# Substitutions in a minibinder against a putative gamma-glutamylcyclotransferase

The starting design is a 63-residue minibinder with three helices, and it has no reliably predicted position on its target, a putative gamma-glutamylcyclotransferase from Actinomycetes. All structures here are computed, and every effect on binding is a judgement of a modelled interface, not a measurement.

Target sequence, possibly a single domain: MRFERELGVADSLFAYGTLQFPQVLIHLLERCPALEPVAVSGWRAAALPGRVYPGLVPATDSVTPGVLLTGLTAAEWRILDAFEDDEYDLRTVEVHPGGRTAMTYVWTAPVSEQTWYSEEFAAAHLAAFVTRCARSKYR

Starting binder: QKEELKAKFEKFKELKKRAEDRNPEIMRQLYSVAPMALPAGSEAGIELLEYAIKILEKILAQQ

Structure prediction before any mutation:
């Protein structure tokens, strides 16, 4: 499990993509963890070719909003990690406000030039995405 | 408090207007951050707006 390599570094998750939505979290975990709005500097949520979900990549002078998930159990971490695309890797980032360290899923493959925005996803894709999650472990 | 959150939001809007012609990508990213502050409640919202304001002030201080 990729999250096991990072155990003991941070126990919180910065979610900038589909995991920031309560509808997705309730479907996957049967509850909604505590969510705190935060942002990271120096990272961009990039649109991914052929996917409706984003990837976080380094980007000087960018800021990416999201939420901090806290109180995840080991079983819940396994669920989220199994849900996430294999092209993600877990890394630590500094979230603001507070300058706290959190884990996040960074993208390791090519990205598009476009930035992914959660409001566009919510309007166009969220309902269908939740339906697909109910049917399979697939994106 | 409600009044502090409101004051921070007004400051954010003022700085946003002054920085509007700078880096359009980061302006859109900051527009995504600021609305998250309102549902978060007063204390968490104030802190997030303060962070967004700091980014705007940094942009305005640069060439």
């Amino acid at each position: 499990m990729r999250f096991e390599r990072e155990l003991g570094v941070a126990d919180s998750l910065f979610a900038y993509g589909t995991l920031q939505f309560p509808q997705v979290l309730i479907h996957l975990l049967e509850r909604c963890p505590a969510l705190e709005p935060v942002a990271v500097s120096g990272w961009r949520a990039a649109a991914l070719p052929g996917r409706v979900y984003p990837g976080l990549v380094p980007a000087t002078d960018s800021v990416t909003p999201g939420v901090l998930l806290t109180g995840l159990t080991a079983a819940e971490w396994r669920i989220l990690d199994a849900f996430e695309d294999d092209e993600y890797d877990l890394r630590t980032v500094e979230v603001h406000p507070g300058g706290r360290t959190a884990m996040t899923y960074v993208w390791t493959a090519p990205v598009s030039e476009q930035t992914w925005y959660s409001e566009e996803f919510a309007a166009a894709h969220l309902a269908a995405f939740v339906t697909r999650c109910a049917r399979s472990k697939y994106r | 408090q409600k009044e502090e959150l409101k004051a921070k939001f007004e400051k954010f809007k003022e700085l946003k207007k002054r920085a509007e012609d700078r880096n359009p990508e980061i302006m859109r990213q900051l527009y995504s951050v600021a609305p998250m502050a309102l549902p978060a409640g007063s204390e968490a919202g104030i802190e997030l707006l303060e962070y967004a304001i700091k980014i705007l002030e940094k942009i305005l201080a640069q060439q």

Each round makes substitutions in the running best, initially the starting design, and is compared with it.

## Round 1: Val33Tyr

Val33 in the binder's helix 2 becomes a large aromatic residue; without a settled pose, it has no assignable partners. The substitution is predicted to weaken binding. The binder remains unplaced, so contacts offer no explanation, and the starting design stays.

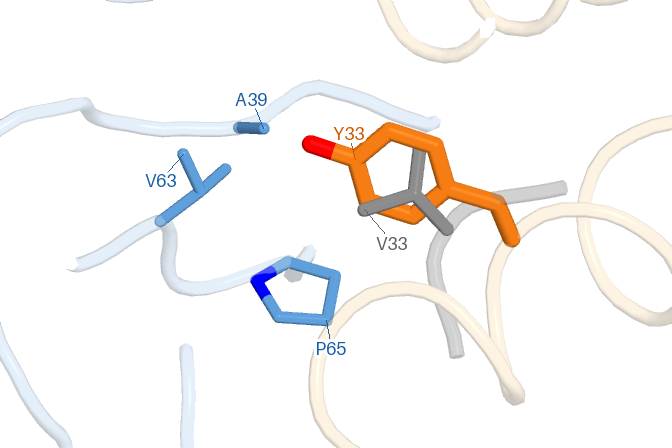
Val33Tyr near target Ala39, Val63 and Pro65, with the old side chain gray, the new one orange and target residues blue. The close-ups each come from a single predicted structure, whose polar contacts are dashed; the text goes by what most predictions agree on, which may be fewer bonds.

## Round 2: Val33Ala + Ala44Pro

Val33 shrinks, while Ala44 in helix 3 becomes proline. Neither has defined contacts beforehand. The pair is predicted to stabilize the complex and becomes the running best.

The binder now docks, with Ala33 against target Pro65 and Pro44 lacking a consistent partner. A small side chain may let helix 2 approach closely, and proline may stiffen the start of helix 3, but their contributions cannot be separated.

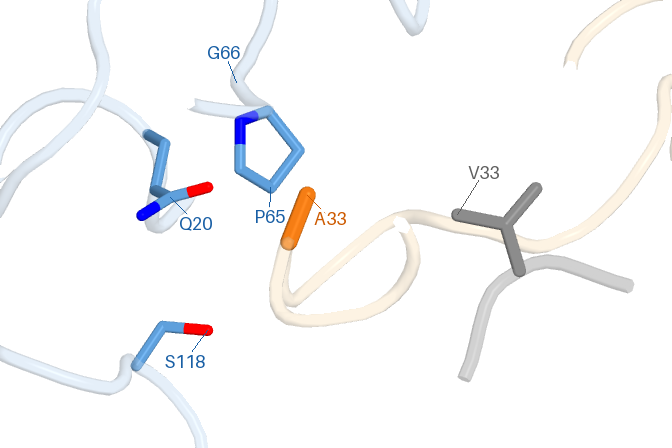
Val33Ala, with the old binder overlaid on the new pose, near target Gln20, Pro65, Gly66 and Ser118.

## Round 3: Ile26Leu + Ala40Ser + Gln62Glu

In helix 2, Ile26 rests on target Ser62 and Val63, and Ala40 has no regular partner. Gln62 in helix 3 grazes target Ser41. Together the substitutions are expected to hurt greatly and are discarded. Docking becomes uncertain, and any of the three could be responsible.

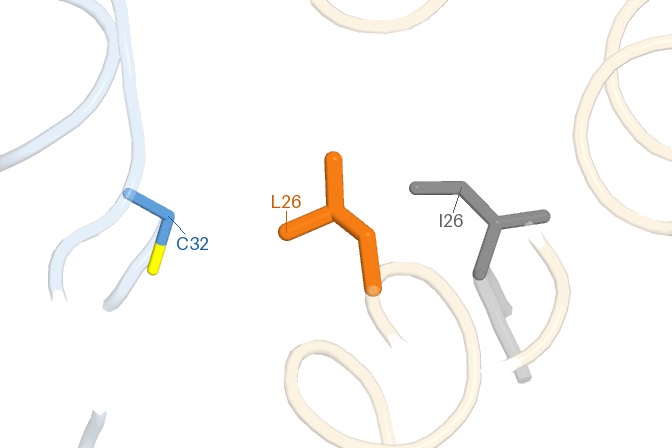
Ile26Leu, overlaid in the new pose, near target Cys32.

## Round 4: Ile26Leu

Ile26, the neighbour of target Ser62 and Val63, now changes alone. Predicted binding weakens sharply, so isoleucine stays. This substitution suffices to unsettle the pose. Leucine is similarly hydrophobic but branches farther from the backbone, suggesting that the present fit is sensitive to shape.

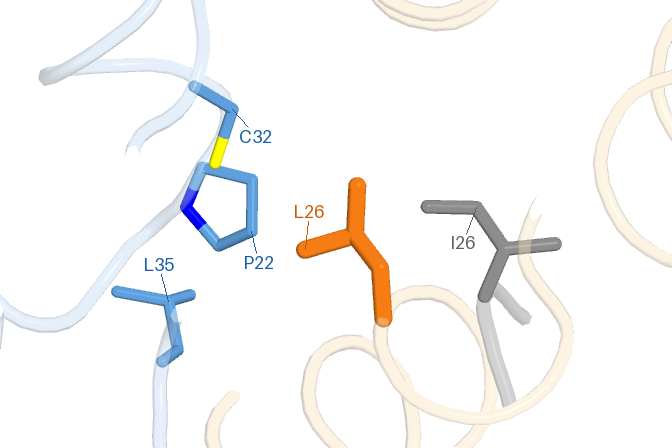
Ile26Leu, overlaid in the new pose, near target Pro22, Cys32 and Leu35.

## Round 5: Lys58Thr

Lys58 in helix 3 forms a salt bridge with target Glu94 and leans on target His96. Threonine is predicted to destabilize the complex severely and is not kept. No dependable pose remains, plausibly because a short, neutral side chain supplies neither lysine's reach nor its charge.

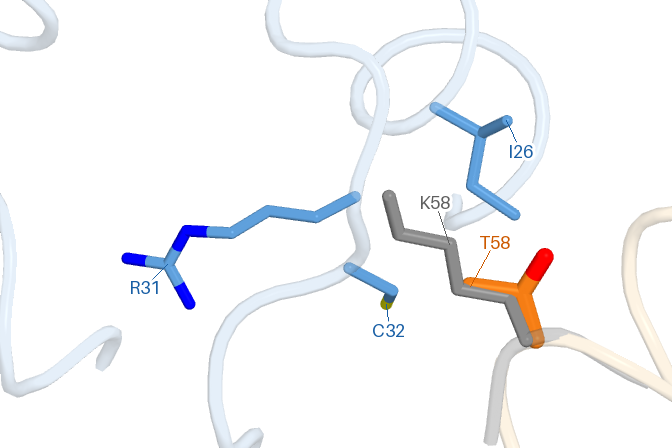
Lys58Thr, overlaid in the new pose, near target Ile26, Arg31 and Cys32.

## Round 6: Arg22Phe + Leu30Ala + Lys58Ala

Arg22 in helix 1 makes a salt bridge with target Asp61, Leu30 in helix 2 touches target Val63, and Lys58 pairs with target Glu94. The combination is expected to hurt and is dropped. The binder's placement becomes unclear, perhaps because both charge pairs and some hydrophobic surface disappear.

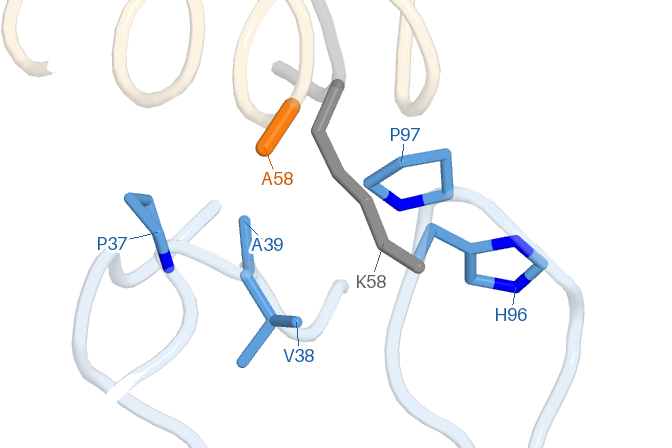
Lys58Ala, overlaid in the new pose, near target Pro37, Val38, Ala39, His96 and Pro97.

## Round 7: Arg22Gln + Ile26Glu + Lys58Gly

Arg22 and Lys58, partners of target Asp61 and Glu94, change alongside Ile26, which lies on target Ser62 and Val63. Much weaker predicted binding leaves the running best unchanged. The variant has no settled pose. Lost salt bridges, a charge beside valine and a helix-loosening glycine are all possible causes.

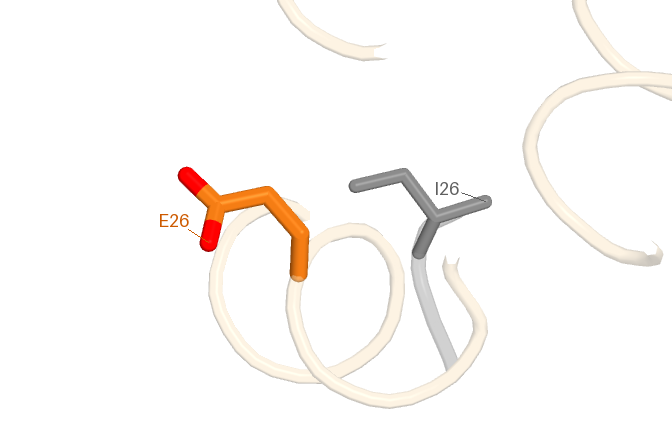
Ile26Glu, overlaid in the new pose, with no target residue close enough to draw.

## Round 8: Glu47Ser

Glu47 in helix 3 has no lasting contact with the target. Serine is predicted to destabilize the complex greatly and is set aside. Docking is no longer reliable, which the contacts do not explain; serine's lower preference for helices might contribute.

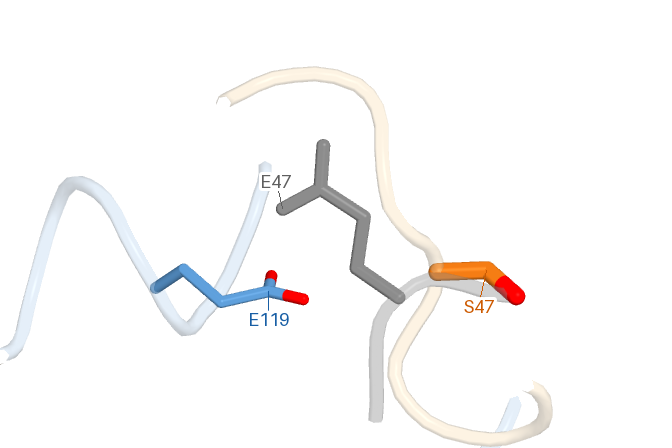
Glu47Ser, overlaid in the new pose, near target Glu119.

## Round 9: Glu25Asp + Ile26Leu + Ile55Glu

Glu25 in helix 2 hydrogen-bonds to target Tyr117, Ile26 meets target Ser62 and Val63, and Ile55 in helix 3 nestles among target Ala39, Val63 and His96. This set is expected to hurt badly and is rejected. The pose becomes uncertain. Charging a largely hydrophobic contact could be costly, but Ile26Leu alone already gives such a result.

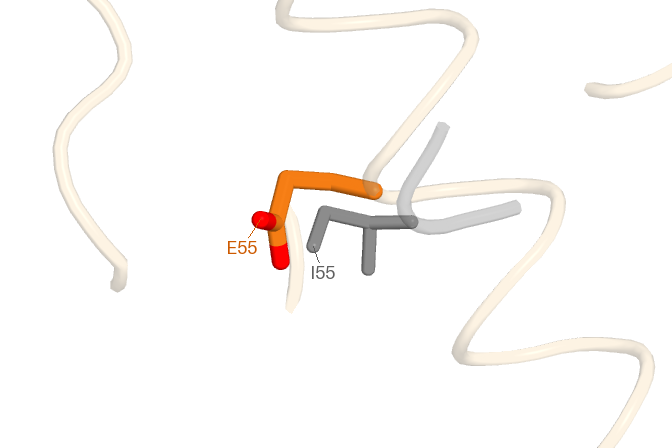
Ile55Glu, overlaid in the new pose, with no target residue close enough to draw.

## Round 10: Ile26Leu + Glu47Ser

Two earlier substitutions are combined, one at the contact with target Ser62 and Val63 and one at a position without a steady partner. They are predicted to weaken binding greatly, and the running best stands. With no clear docking, neither appears to compensate for the other.

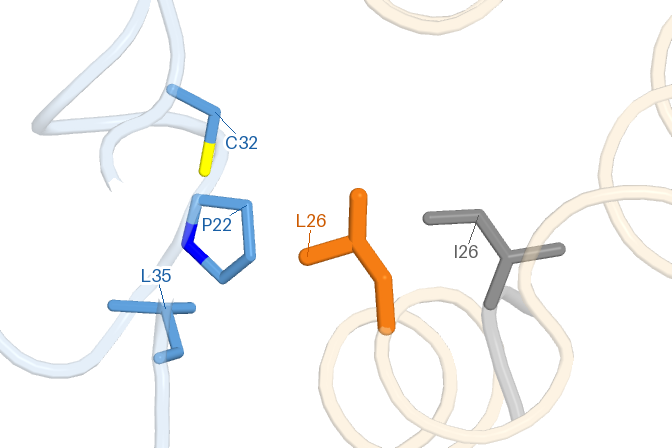
Ile26Leu, overlaid in the new pose, beside target Pro22, Cys32 and Leu35.

## Round 11: Ser32Thr + Ile55Val

Ser32 in helix 2 touches target Tyr117 and hydrogen-bonds with target Ser118 and Glu119. Ile55 contacts target Ala39, Val63 and His96. The modelled complex is strongly destabilized, so neither substitution is kept. The binder loses its defined position. An added methyl group may crowd the polar site, or a removed one may loosen the packing at position 55.

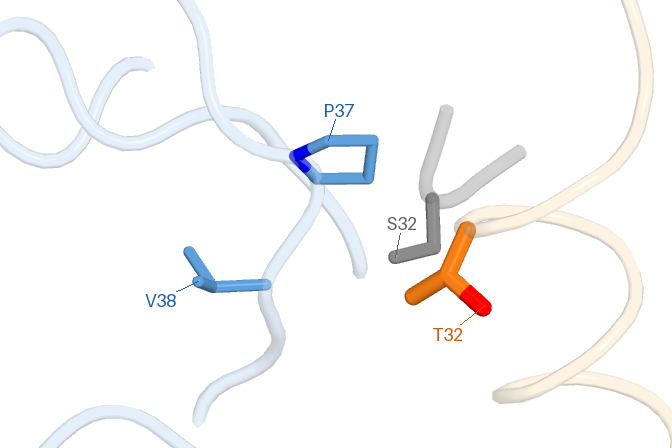
Ser32Thr, overlaid in the new pose, near target Pro37 and Val38.

## Round 12: Glu25Leu + Ala34Tyr

Glu25 hydrogen-bonds to target Tyr117. Ala34, also in helix 2, sits against target Phe21 while its backbone hydrogen-bonds to target Gln20 and Ser118. The pair is expected to hurt severely and is discarded. No trustworthy pose emerges: leucine cannot reproduce glutamate's hydrogen bond, and tyrosine may be too bulky for so close an approach.

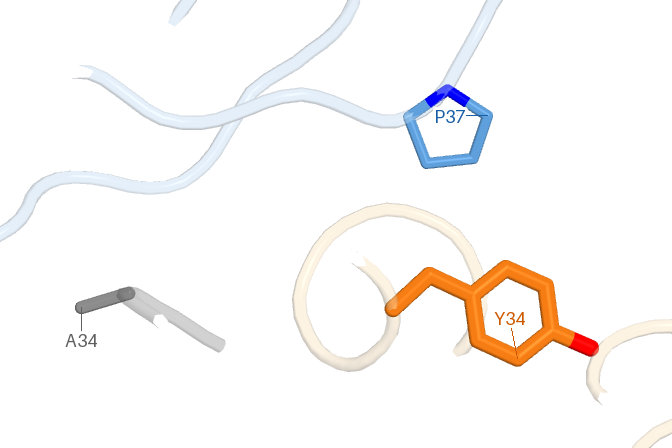
Ala34Tyr, overlaid in the new pose, near target Pro37.

## Round 13: Tyr51Thr + Gln63Ser

Tyr51 in helix 3 covers target Val38, Ala39 and Pro97, while the binder's terminal Gln63 brushes target Thr60 and Asp61. The substitutions are predicted to weaken binding and are not adopted.

The binder still docks, with Thr51 on target His96 and Pro97 and Ser63 just reaching target Thr60. Losing the ring's broad surface is a likely cause, though it is not isolated here.

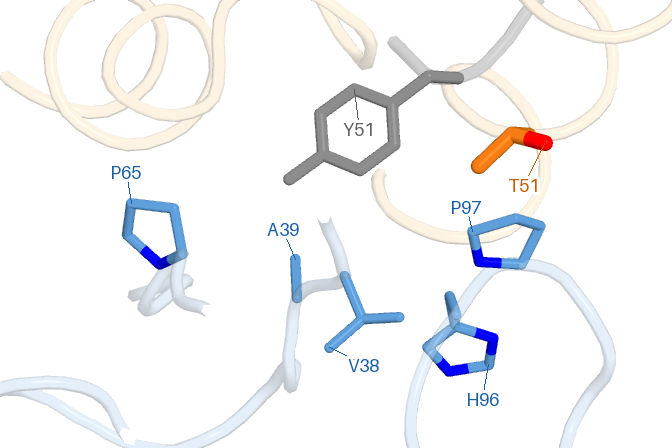
Tyr51Thr near target Val38, Ala39, Pro65, His96 and Pro97.

## Round 14: Tyr51Phe

Tyr51, over target Val38, Ala39 and Pro97, loses only its hydroxyl. Predicted binding is essentially unchanged, and tyrosine stays. Phe51 retains the contact with target Pro97 alone, suggesting that the ring suffices in this pose.

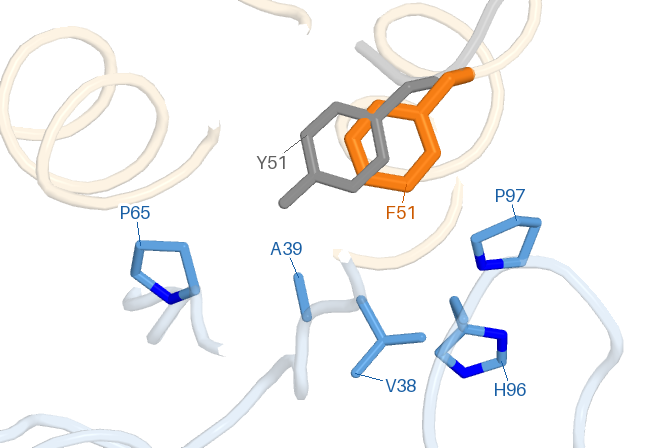
Tyr51Phe near target Val38, Ala39, Pro65, His96 and Pro97.

## Round 15: Ile26Leu + Pro39Arg + Glu47Ser

The round 10 pair returns with a substitution at Pro39 in helix 2. Of the three old residues, only Ile26 has steady partners, target Ser62 and Val63. The trio is predicted to strengthen binding and becomes the running best.

The pose shifts. Leu26 keeps both partners, and Ser47 meets target Pro97. Binder Glu25 gains a hydrogen bond to target Thr115, while binder Met36 and Ala40 reach target Gly66 and Pro37, respectively. Binder Arg22 and Asn23 release target Asp61.

Pro39Arg is the only difference from round 10, so it accounts for the reversal, although Arg39 makes no consistent target contact. Removing proline may let helix 2 adjust into a pose that accommodates the other two substitutions.

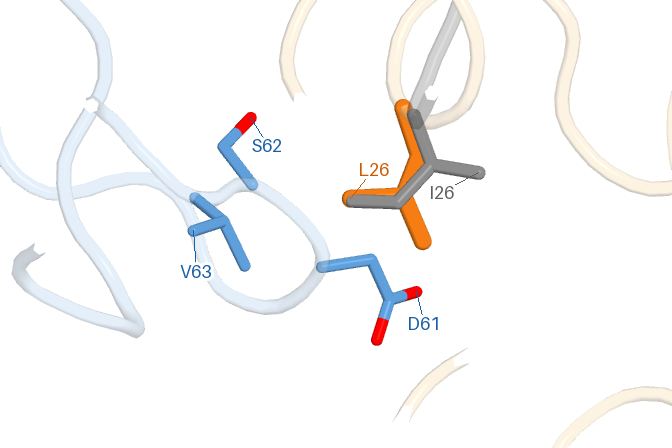
Ile26Leu near target Asp61, Ser62 and Val63.

## Round 16: Met36Val + Ser47Phe

Met36 in helix 2 spans target Pro37, Pro65 and Gly66, and Ser47 touches target Pro97. A large destabilization is predicted, so both residues stay as they are. The variant cannot be placed reliably. Valine may lack methionine's flexible reach, or phenylalanine may crowd the interface.

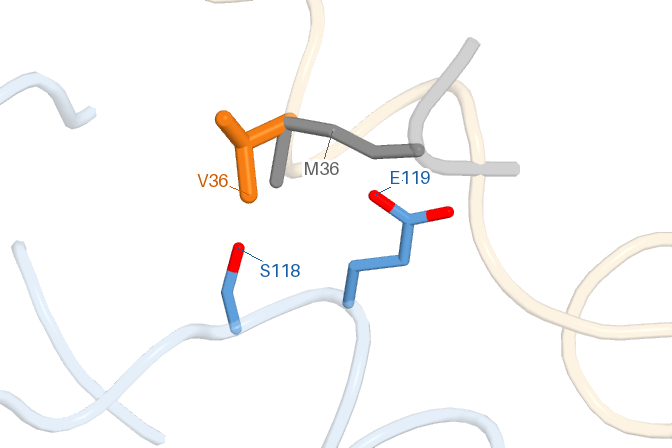
Met36Val, overlaid in the new pose, near target Ser118 and Glu119.

## Round 17: Lys16Val + Arg18Lys

Both positions lie in helix 1, without regular target partners. The substitutions are expected to help and are carried forward. Neither new residue engages the target steadily, and binder Met36 loses its contact with target Pro37, so the contacts leave this gain unexplained.

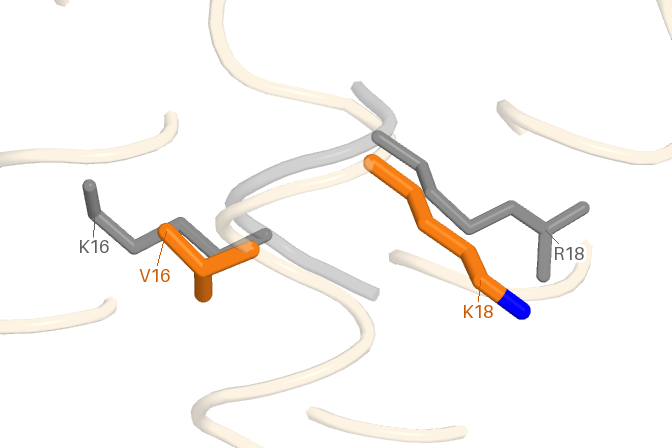
Lys16Val + Arg18Lys, with no target residue close enough to draw.

## Round 18: Ser32His + Gly45Phe

Ser32 hydrogen-bonds to target Glu119, and Gly45 in helix 3 skims target Pro37. Binding is predicted to weaken drastically, and the pair is dropped. The pose becomes indeterminate, perhaps because one or both rings need more room than these small residues leave.

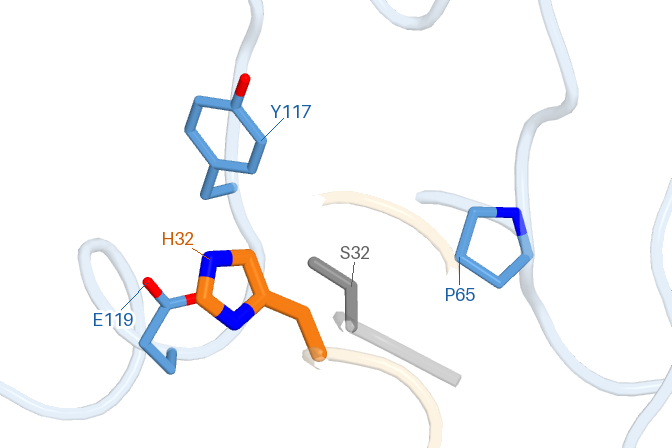
Ser32His near target Pro65, Tyr117 and Glu119.

## Round 19: Pro35Val

Pro35 in helix 2 has no persistent target contact. Valine is predicted to stabilize the complex and joins the running best. Val35 also lacks a partner, but binder Met36 regains target Pro37 and binder Tyr51 gains contact with target Pro97. Restoring a backbone NH may regularize the helix and seat these residues better.

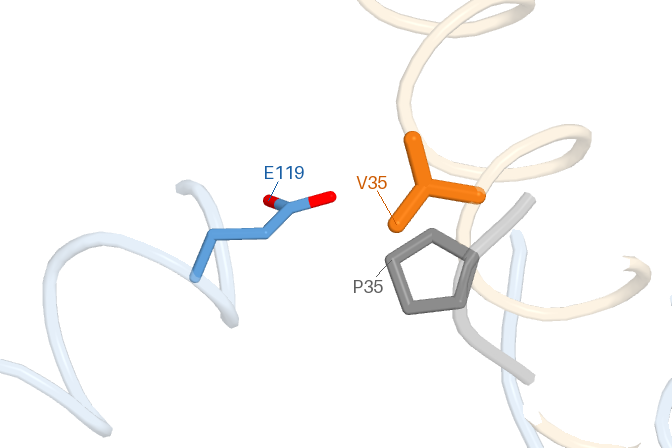
Pro35Val near target Glu119.

## The final design

The overall best is the round 19 design, carrying Lys16Val + Arg18Lys + Ile26Leu + Val33Ala + Pro35Val + Pro39Arg + Ala44Pro + Glu47Ser. Its interface is modelled with confidence, and its predicted binding is far stronger than the starting design's.

Final binder: QKEELKAKFEKFKELVKKAEDRNPELMRQLYSAAVMALRAGSEPGISLLEYAIKILEKILAQQ

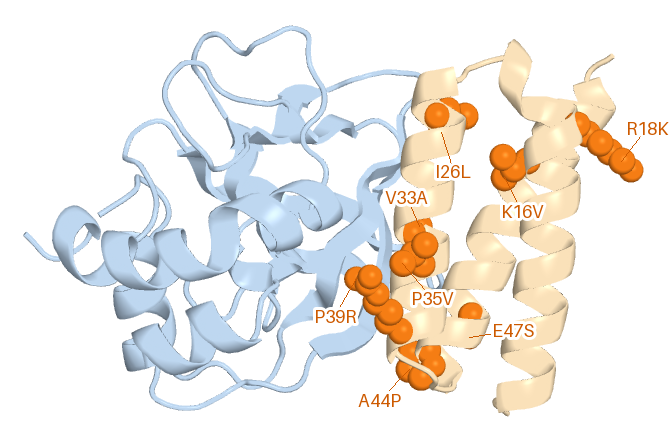
The final complex, with the target pale blue, the binder pale orange and side chains that differ from the start as orange spheres.

## What this target wants

The predictions favor a binder whose helix 2 lies along the target strand from Ser62 to Gly66. Hydrophobic Leu26 and Leu30 cover target Val63, and Gln29 hydrogen-bonds to its backbone. Small Ala33 and long, flexible Met36 meet target Pro65, while Met36 and Ala40 touch target Pro37. Polar side chains line the edge: binder Glu25, Arg28 and Ser32 pair with target Thr115, Glu120 and Glu119, respectively.

Helix 3 adds nonpolar packing, with Pro44 on target Glu36 and Pro37, and Leu48 on target Pro37, Val38 and Pro97. An aromatic ring appears favored at position 51, where the final tyrosine rests on target His96 and Pro97 and hydrogen-bonds to target Ser41.

The predictions disfavor variants that enlarge binder positions 32, 33, 34 or 45, shorten Met36, or shrink or charge Ile55, although most of this evidence comes from combined substitutions. Lys58 is worth preserving in the earlier pose, but its salt bridge is not among the final contacts. Finally, the predictions favor replacing the helix 2 prolines at 35 and 39 in the backgrounds tried: even a residue without a target partner can change which side chains fit the interface.